Student: The target is a TIR domain-containing protein from unclassified Methanosarcinales.

Target sequence: MNKNLDAKVFAEKLKKLTSKNEVERRFKVFISHNSKDDAIACQLRNLLVVIPEMDVILDVCSFEVGEPLPERIVGDIKGCDCFVVFLTKNAEKSGWVNQEIGVAINADIKIIPIVEEGVCLALLEGRKYISLECGEAILDAFRTICDYHTKYENEW

Starting minibinder: SARKAEMARLRGRVRDHYREAEQVKDTDGDLARRYAMRTQRLVNELAELAQDDEDWDQINALIRSL

Backbone model:
């Protein structure tokens, strides 16, 4: 912890936010993907769900002409710990993907992009991402998610 | 500066997430924990950006105001 930070005061403020009757902690991952990418999204979900405290929401991006994101989807993104997006050429054509990314950015949620070569990053420009063409992209995503989960366990 | 503007934005986000956590802590403890973790992450980011005494004064004033 940085010695210039009032870390003791901050720790006390954070402690006030925790319930004395703590419910079992769940780590929630929201996975955004286009329907044509179901297979690779399911591979990641299947690895994650082996971890007992891990909840995975698998959301299929689709075209819905003229419609905003349903309130349920917005709530699911805002309520997750980590937002994973398969930014493929299939997903790039979907306005839904950009809306979901926007929600995650505005909620300050950890975003893990898995990006196909040649796809425009748009709102994610300048962020680190996992290249989909990497031979172990799904394992790299799994490791990144688990590292983030462990970091939070260690910081509390 | 661009750094100072970003820090001001982050301080506002810290307040927002802390207030969200306060609002749900007695009804949805797991969600309150998530907002608290976002608060902690943002304060850590502010600390990484801080360079001068004014920056630290503003971060610590924010913390005390929560």
């Amino acid at each position: 912890m940085n010695k210039n930070l009032d870390a003791k005061v901050f720790a006390e403020k954070l402690k006030k936010l925790t319930s004395k009757n703590e419910v079992e902690r769940r780590f929630k991952v929201f996975i955004s993907h286009n329907s044509k990418d179901d297979a690779i999204a399911c591979q990641l979900r299947n690895l994650l769900v082996v971890i007992p405290e891990m909840d995975v929401i698998l959301d299929v991006c689709s075209f819905e002409v003229g419609e905003p994101l349903p309130e349920r989807i917005v709530g699911d993104i805002k309520g997750c710990d980590c937002f994973v997006v398969f930014l493929t050429k299939n997903a790039e054509k979907s306005g839904w993907v950009n809306q979901e990314i926007g929600v995650a950015i505005n909620a300050d949620i950890k975003i893990i992009p898995i990006v196909e070569e040649g796809v425009c990053l748009a709102l994610l420009e300048g962020r680190k991402y996992i290249s989909l063409e990497c031979g172990e992209a799904i394992l790299d995503a799994f490791r990144t998610i688990c590292d983030y989960h462990t970091k939070y366990e260690n910081e509390w | 500066s661009a750094r100072k503007a970003e820090m001001a934005r982050l301080r506002g986000r810290v307040r927002d997430h802390y207030r969200e956590a306060e609002q749900v802590k007695d009804t949805d403890g797991d969600l309150a924990r998530r907002y608290a973790m976002r608060t902690q992450r943002l304060v850590n980011e502010l600390a990484e950006l801080a360079q001068d005494d004014e920056d630290w004064d503003q971060i610590n004033a924010l913390i005390r105001s929560l």

Tutor: All structures and binding effects here are computed predictions, not laboratory measurements.

Student: The binder's His17, in helix 1, touches target Ala107 and hydrogen-bonds to Asp108. Does valine in place of His17 reduce binding?

Tutor: Yes, predicted binding falls sharply, with no reliable placement on the target. Valine is short and its side chain cannot hydrogen-bond, which probably costs the hold on Asp108.

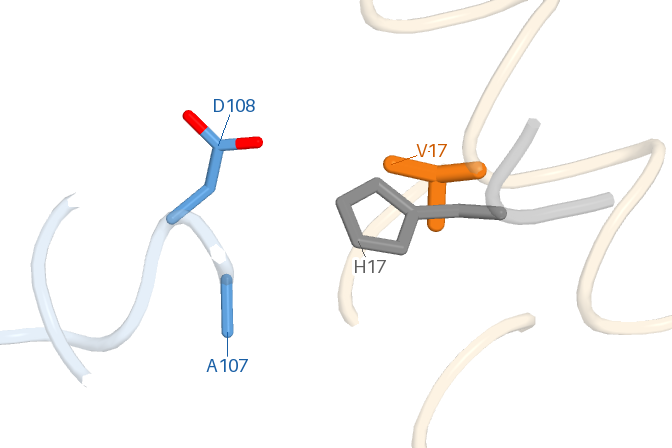
Valine (orange) in place of His17 (gray), with target Ala107 and Asp108 (blue). Here and below, any dashes link polar atoms that lie close in one sampled model; the text follows the consensus of the predictions, so the two can differ.

Student: Ala36, in helix 2, touches target Leu17 and Trp156. What is your best estimate for leucine in its place?

Tutor: Binding weakens, by this estimate. Leucine adds target Leu14 and Thr18, but binder Tyr18 loses target Lys13, suggesting that the bulk displaces neighbouring contacts.

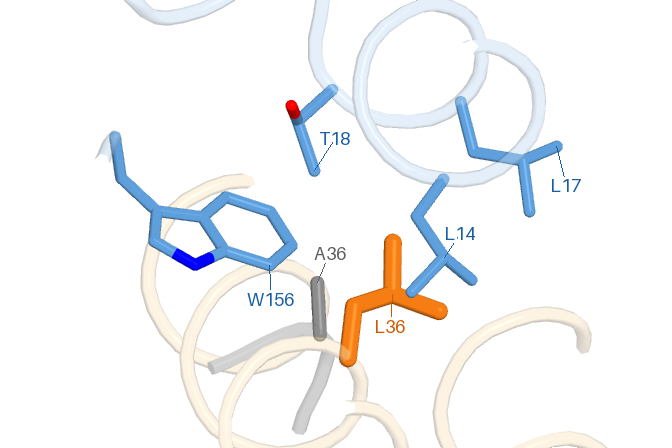
Leucine in place of Ala36, with target Leu14, Leu17, Thr18 and Trp156.

Student: Thr39, in helix 2, rests against target Phe10 and Leu14. Rate isoleucine in its place.

Tutor: Beneficial, most likely. Isoleucine meets the same residues, and its nonpolar side chain presumably suits them better than a hydroxyl. This candidate becomes the parent sequence.

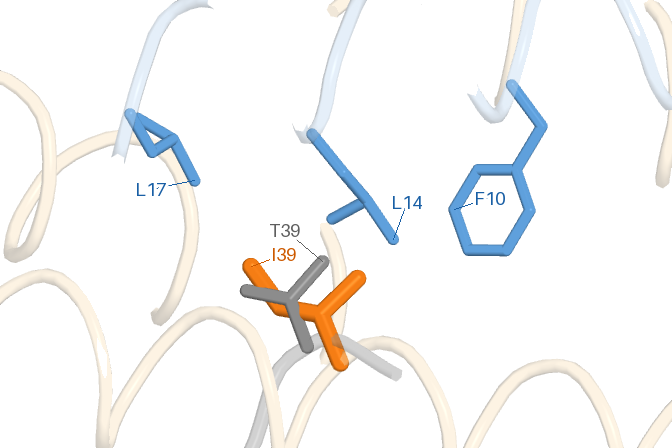
Isoleucine in place of Thr39, with target Phe10, Leu14 and Leu17.

Student: In helix 2, Arg33 touches target Thr18 and Trp156, Met37 touches Tyr152, Glu155 and Trp156, and Asn44 has no lasting partner. What happens with tyrosine in place of Arg33, arginine in place of Met37 and aspartate in place of Asn44?

Tutor: Predicted binding improves. Tyr33 adds target Arg25 and a hydrogen bond to Glu153's backbone. Arg37 and Asp44 form salt bridges with target Asp81 and Lys151, respectively. Charge pairing may help, though no single mutation can take credit. All three enter the parent sequence.

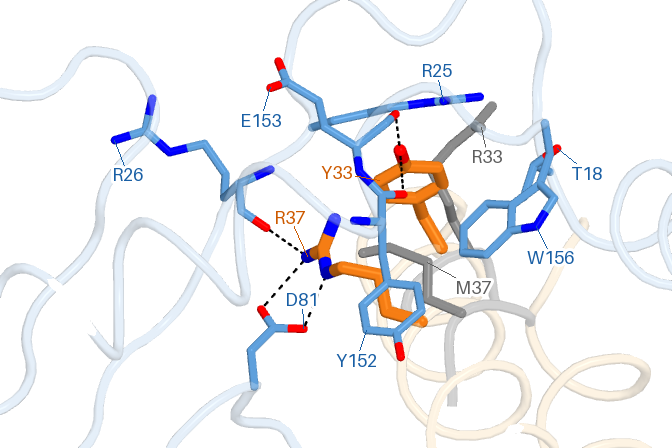
Tyrosine and arginine in place of Arg33 and Met37, with target Arg25, Asp81 and Glu153.

Student: Gln58, in helix 3, makes no persistent target contact. Does leucine in its place reduce binding?

Tutor: No, predicted binding holds. Leucine finds no partner either, and the parent sequence keeps glutamine.

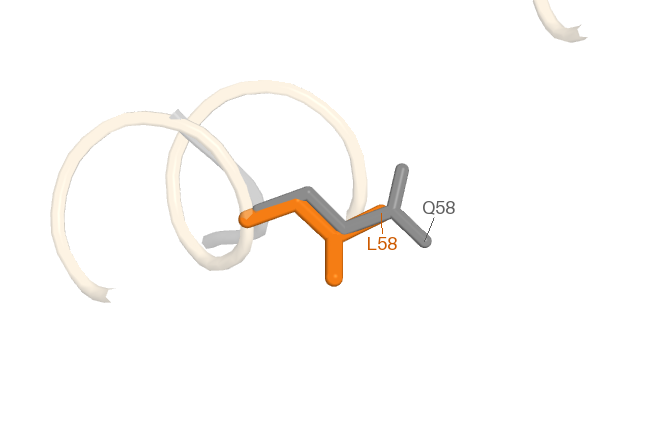
Leucine in place of Gln58, with no target residue nearby.

Student: His17 hydrogen-bonds to target Ala107 and Asp108. In helix 2, Asp30 bonds to the target backbone at Arg26, and Arg38 at Lys78, Cys80 and Ala107. What is your estimate for phenylalanine in place of His17, proline in place of Asp30 and methionine in place of Arg38?

Tutor: Binding weakens greatly, by this estimate, and no dependable complex emerges. Lost hydrogen bonds are a plausible cause, but the mutations' effects cannot be separated.

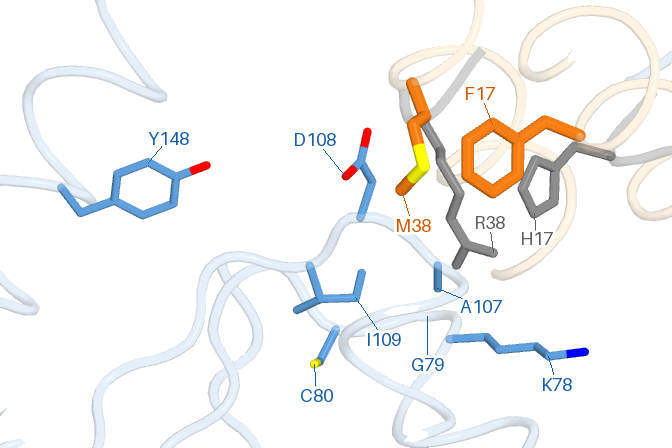
Methionine and phenylalanine in place of Arg38 and His17, with target Lys78, Cys80, Ala107 and Asp108.

Student: Arg13, in helix 1, pairs with target Asp108 and bonds to Asn106's backbone. Tyr33 touches target Thr18, Arg25 and Trp156, while Arg64, in helix 3, pairs with Asp6. Rate glutamate in place of both Arg13 and Tyr33, with tyrosine in place of Arg64.

Tutor: Very harmful, most likely, leaving the binder's position uncertain. The salt-bridging arginines are gone and Glu13 might repel target Asp108, although any of the three could contribute.

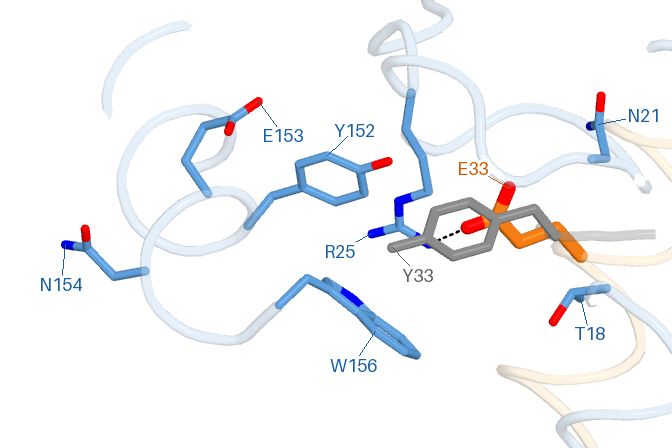
Glutamate in place of Tyr33, with target Thr18, Arg25, Glu153 and Trp156.

Student: What happens with only tyrosine in place of Arg13, the partner of target Asn106 and Asp108?

Tutor: Predicted binding deteriorates severely, with no convincing docked arrangement. Asp108 probably needs the positive charge that tyrosine lacks.

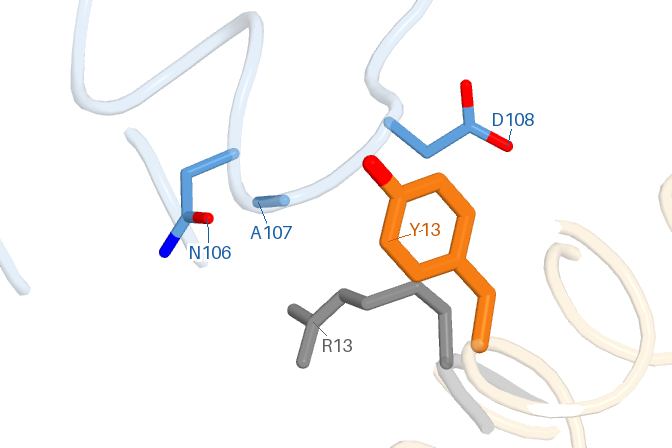
Tyrosine in place of Arg13, with target Asn106, Ala107 and Asp108.

Student: Does tryptophan in place of Arg13, beside those same target residues, reduce binding?

Tutor: Yes, drastically in the prediction, and placement is again unreliable. This suggests that size and a hydrogen-bond donor cannot replace the charge.

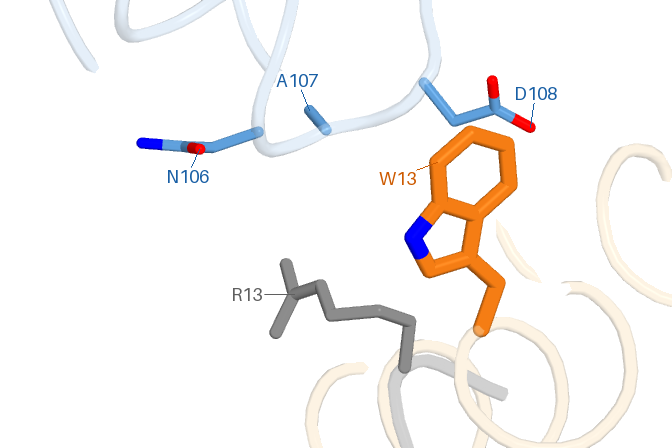
Tryptophan in place of Arg13, with target Asn106, Ala107 and Asp108.

Student: Tyr18, in helix 1, lies against target Lys13 and Leu17 and bonds to Lys13's backbone. Would arginine in its place strengthen, weaken or preserve binding?

Tutor: Weaken it, by this estimate. Arginine keeps Leu17 but loses Lys13, perhaps because it lacks the ring that spans both.

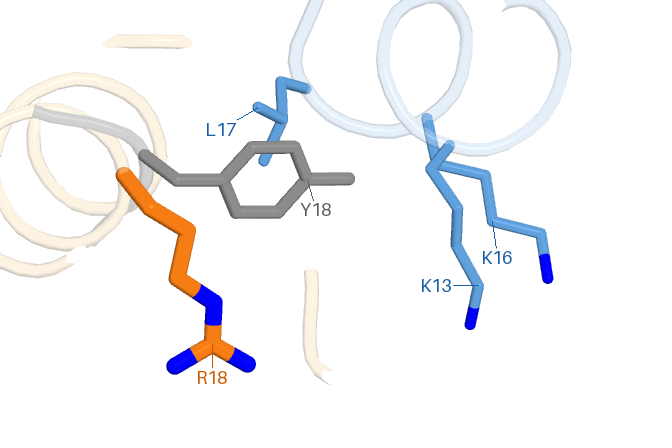
Arginine in place of Tyr18, with target Lys13, Lys16 and Leu17.

Student: Arg13 pairs with target Asp108, while Leu31 and Leu42, in helix 2, touch Gly79 and Asp108, respectively. Rate proline in place of Arg13, methionine in place of Leu31 and tyrosine in place of Leu42.

Tutor: Very harmful, most likely. Met31 adds target Lys78 and Tyr42 hydrogen-bonds to Asp108, but Pro13 has no stable contact and binder His17 lets go. Proline may distort helix 1 besides removing the charge, though its effect is not isolated.

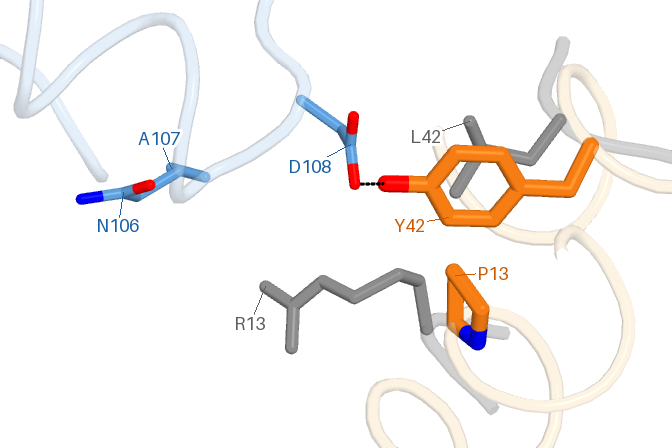
Proline and tyrosine in place of Arg13 and Leu42, with target Asn106, Ala107 and Asp108.

Student: Gln40, in helix 2, touches target Leu14 and Tyr152 and hydrogen-bonds to Glu155 and Trp156. What happens with histidine in its place?

Tutor: Predicted binding improves. Histidine keeps those interactions and adds packing against target Phe10 and Glu155, so a polar ring seems to suit this partly aromatic site. It joins the parent sequence.

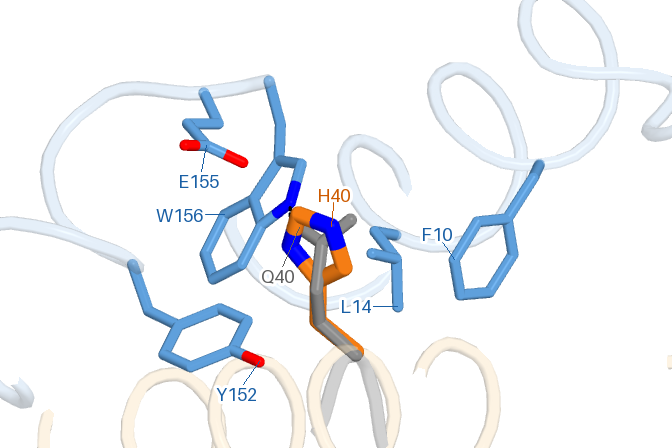
Histidine in place of Gln40, with target Phe10, Leu14, Tyr152, Glu155 and Trp156.

Student: Does glutamate in place of Tyr18, which still meets target Lys13 and Leu17, reduce binding?

Tutor: Yes, modelled binding drops. Glutamate keeps only Leu17, despite Lys13's opposite charge. With either charge faring worse, tyrosine's packing and backbone bond appear to matter more.

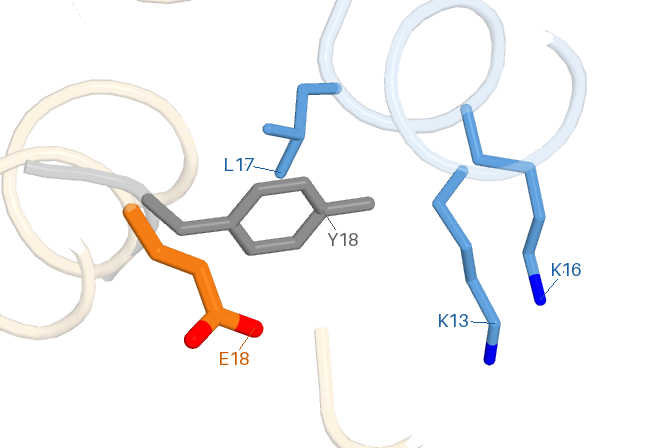
Glutamate in place of Tyr18, with target Lys13, Lys16 and Leu17.

Student: Tyr18 bonds to target Lys13, and His40 to Glu155 and Trp156. Ile63, in helix 3, touches target Leu5, Val9 and Phe10. What is your estimate for tryptophan in place of Tyr18, with leucine in place of both His40 and Ile63?

Tutor: Binding weakens greatly, by this estimate. Trp18 and Leu40 still pack but lack those hydrogen bonds, and Leu63 trades target Val9 for a backbone bond to Lys13. The lost bonds may matter, but blame cannot be assigned individually.

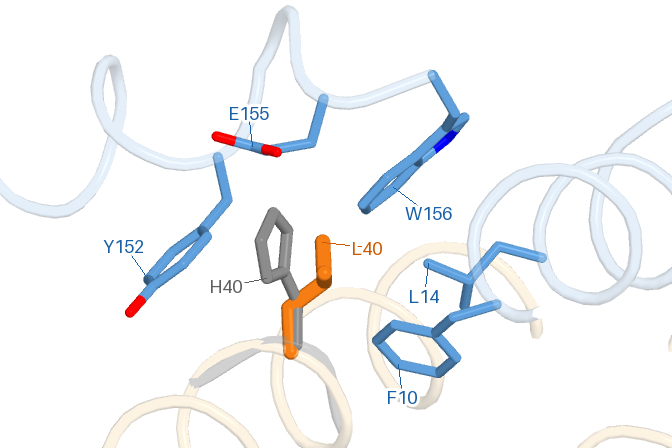
Leucine in place of His40, with target Phe10, Leu14, Tyr152, Glu155 and Trp156.

Student: Ala21, in helix 1, touches target Leu17. Tyr33 now bonds to target Asn154's backbone, and Arg41, in helix 2, to Tyr148 and Asp108's backbone. Rate serine in place of Ala21, phenylalanine in place of Tyr33 and methionine in place of Arg41.

Tutor: Very harmful, most likely. All three retain their packing, but the hydrogen bonds from positions 33 and 41 disappear, which may explain the combined loss.

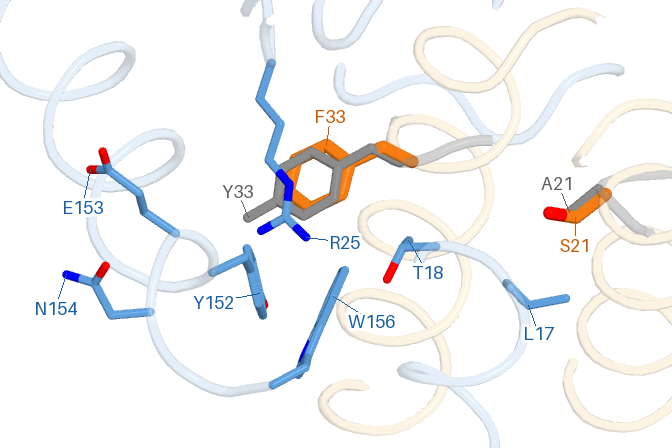
Phenylalanine and serine in place of Tyr33 and Ala21, with target Leu17, Arg25, Asn154 and Trp156.

Student: Ala36 touches target Trp156, Arg41 bonds to Asp108 and Tyr148, and Asn60, in helix 3, bonds to the target backbone at Asn4 and Asp6. What happens with tyrosine in place of both Ala36 and Arg41, and arginine in place of Asn60?

Tutor: Predicted binding deteriorates sharply, with no trustworthy complex to inspect. Crowding at position 36 and lost hydrogen bonds are possible causes.

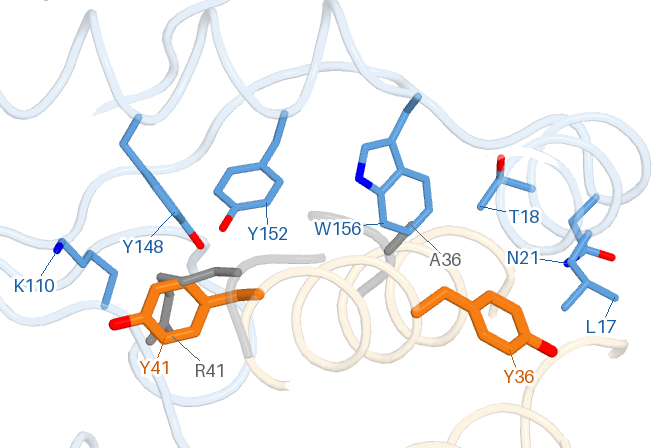
Tyrosines in place of Arg41 and Ala36, with target Leu17, Tyr148, Tyr152 and Trp156.

Student: Which candidate is best overall?

Tutor: The one carrying Tyr33, Arg37, Ile39, His40 and Asp44, predicted to bind far better than the start: SARKAEMARLRGRVRDHYREAEQVKDTDGDLAYRYARRIHRLVDELAELAQDDEDWDQINALIRSL

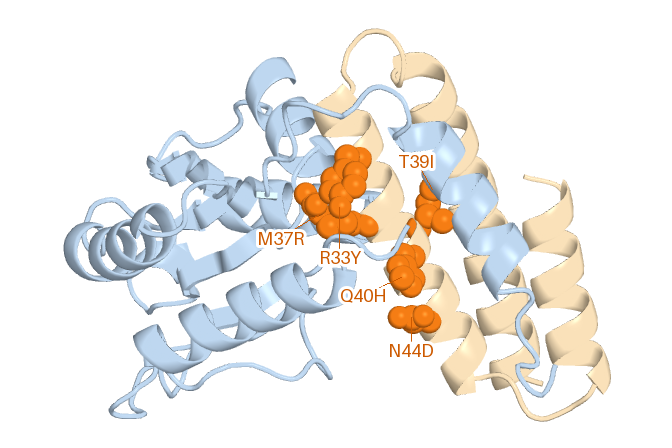
The final complex, with the target pale blue, the binder pale orange and changed side chains as orange spheres.

Student: What does this target want from a binder?

Tutor: The predictions favor a positive charge and a hydrogen-bonding partner beside target Asp108, supplied by Arg13 and His17. They favor Tyr18 across target Lys13 and Leu17, nonpolar Ile39 against Phe10 and Leu14, and His40's polar ring by Glu155 and Trp156. Binder Tyr33, Arg37 and Asp44 are favored as a group, while support for hydrogen bonding by Arg38 and Arg41 comes only from combined mutations.

On the binder, they disfavor aromatics at 13, valine at 17, either charge at 18, extra bulk at 36 and, more tentatively, trading hydrogen bonds for packing alone.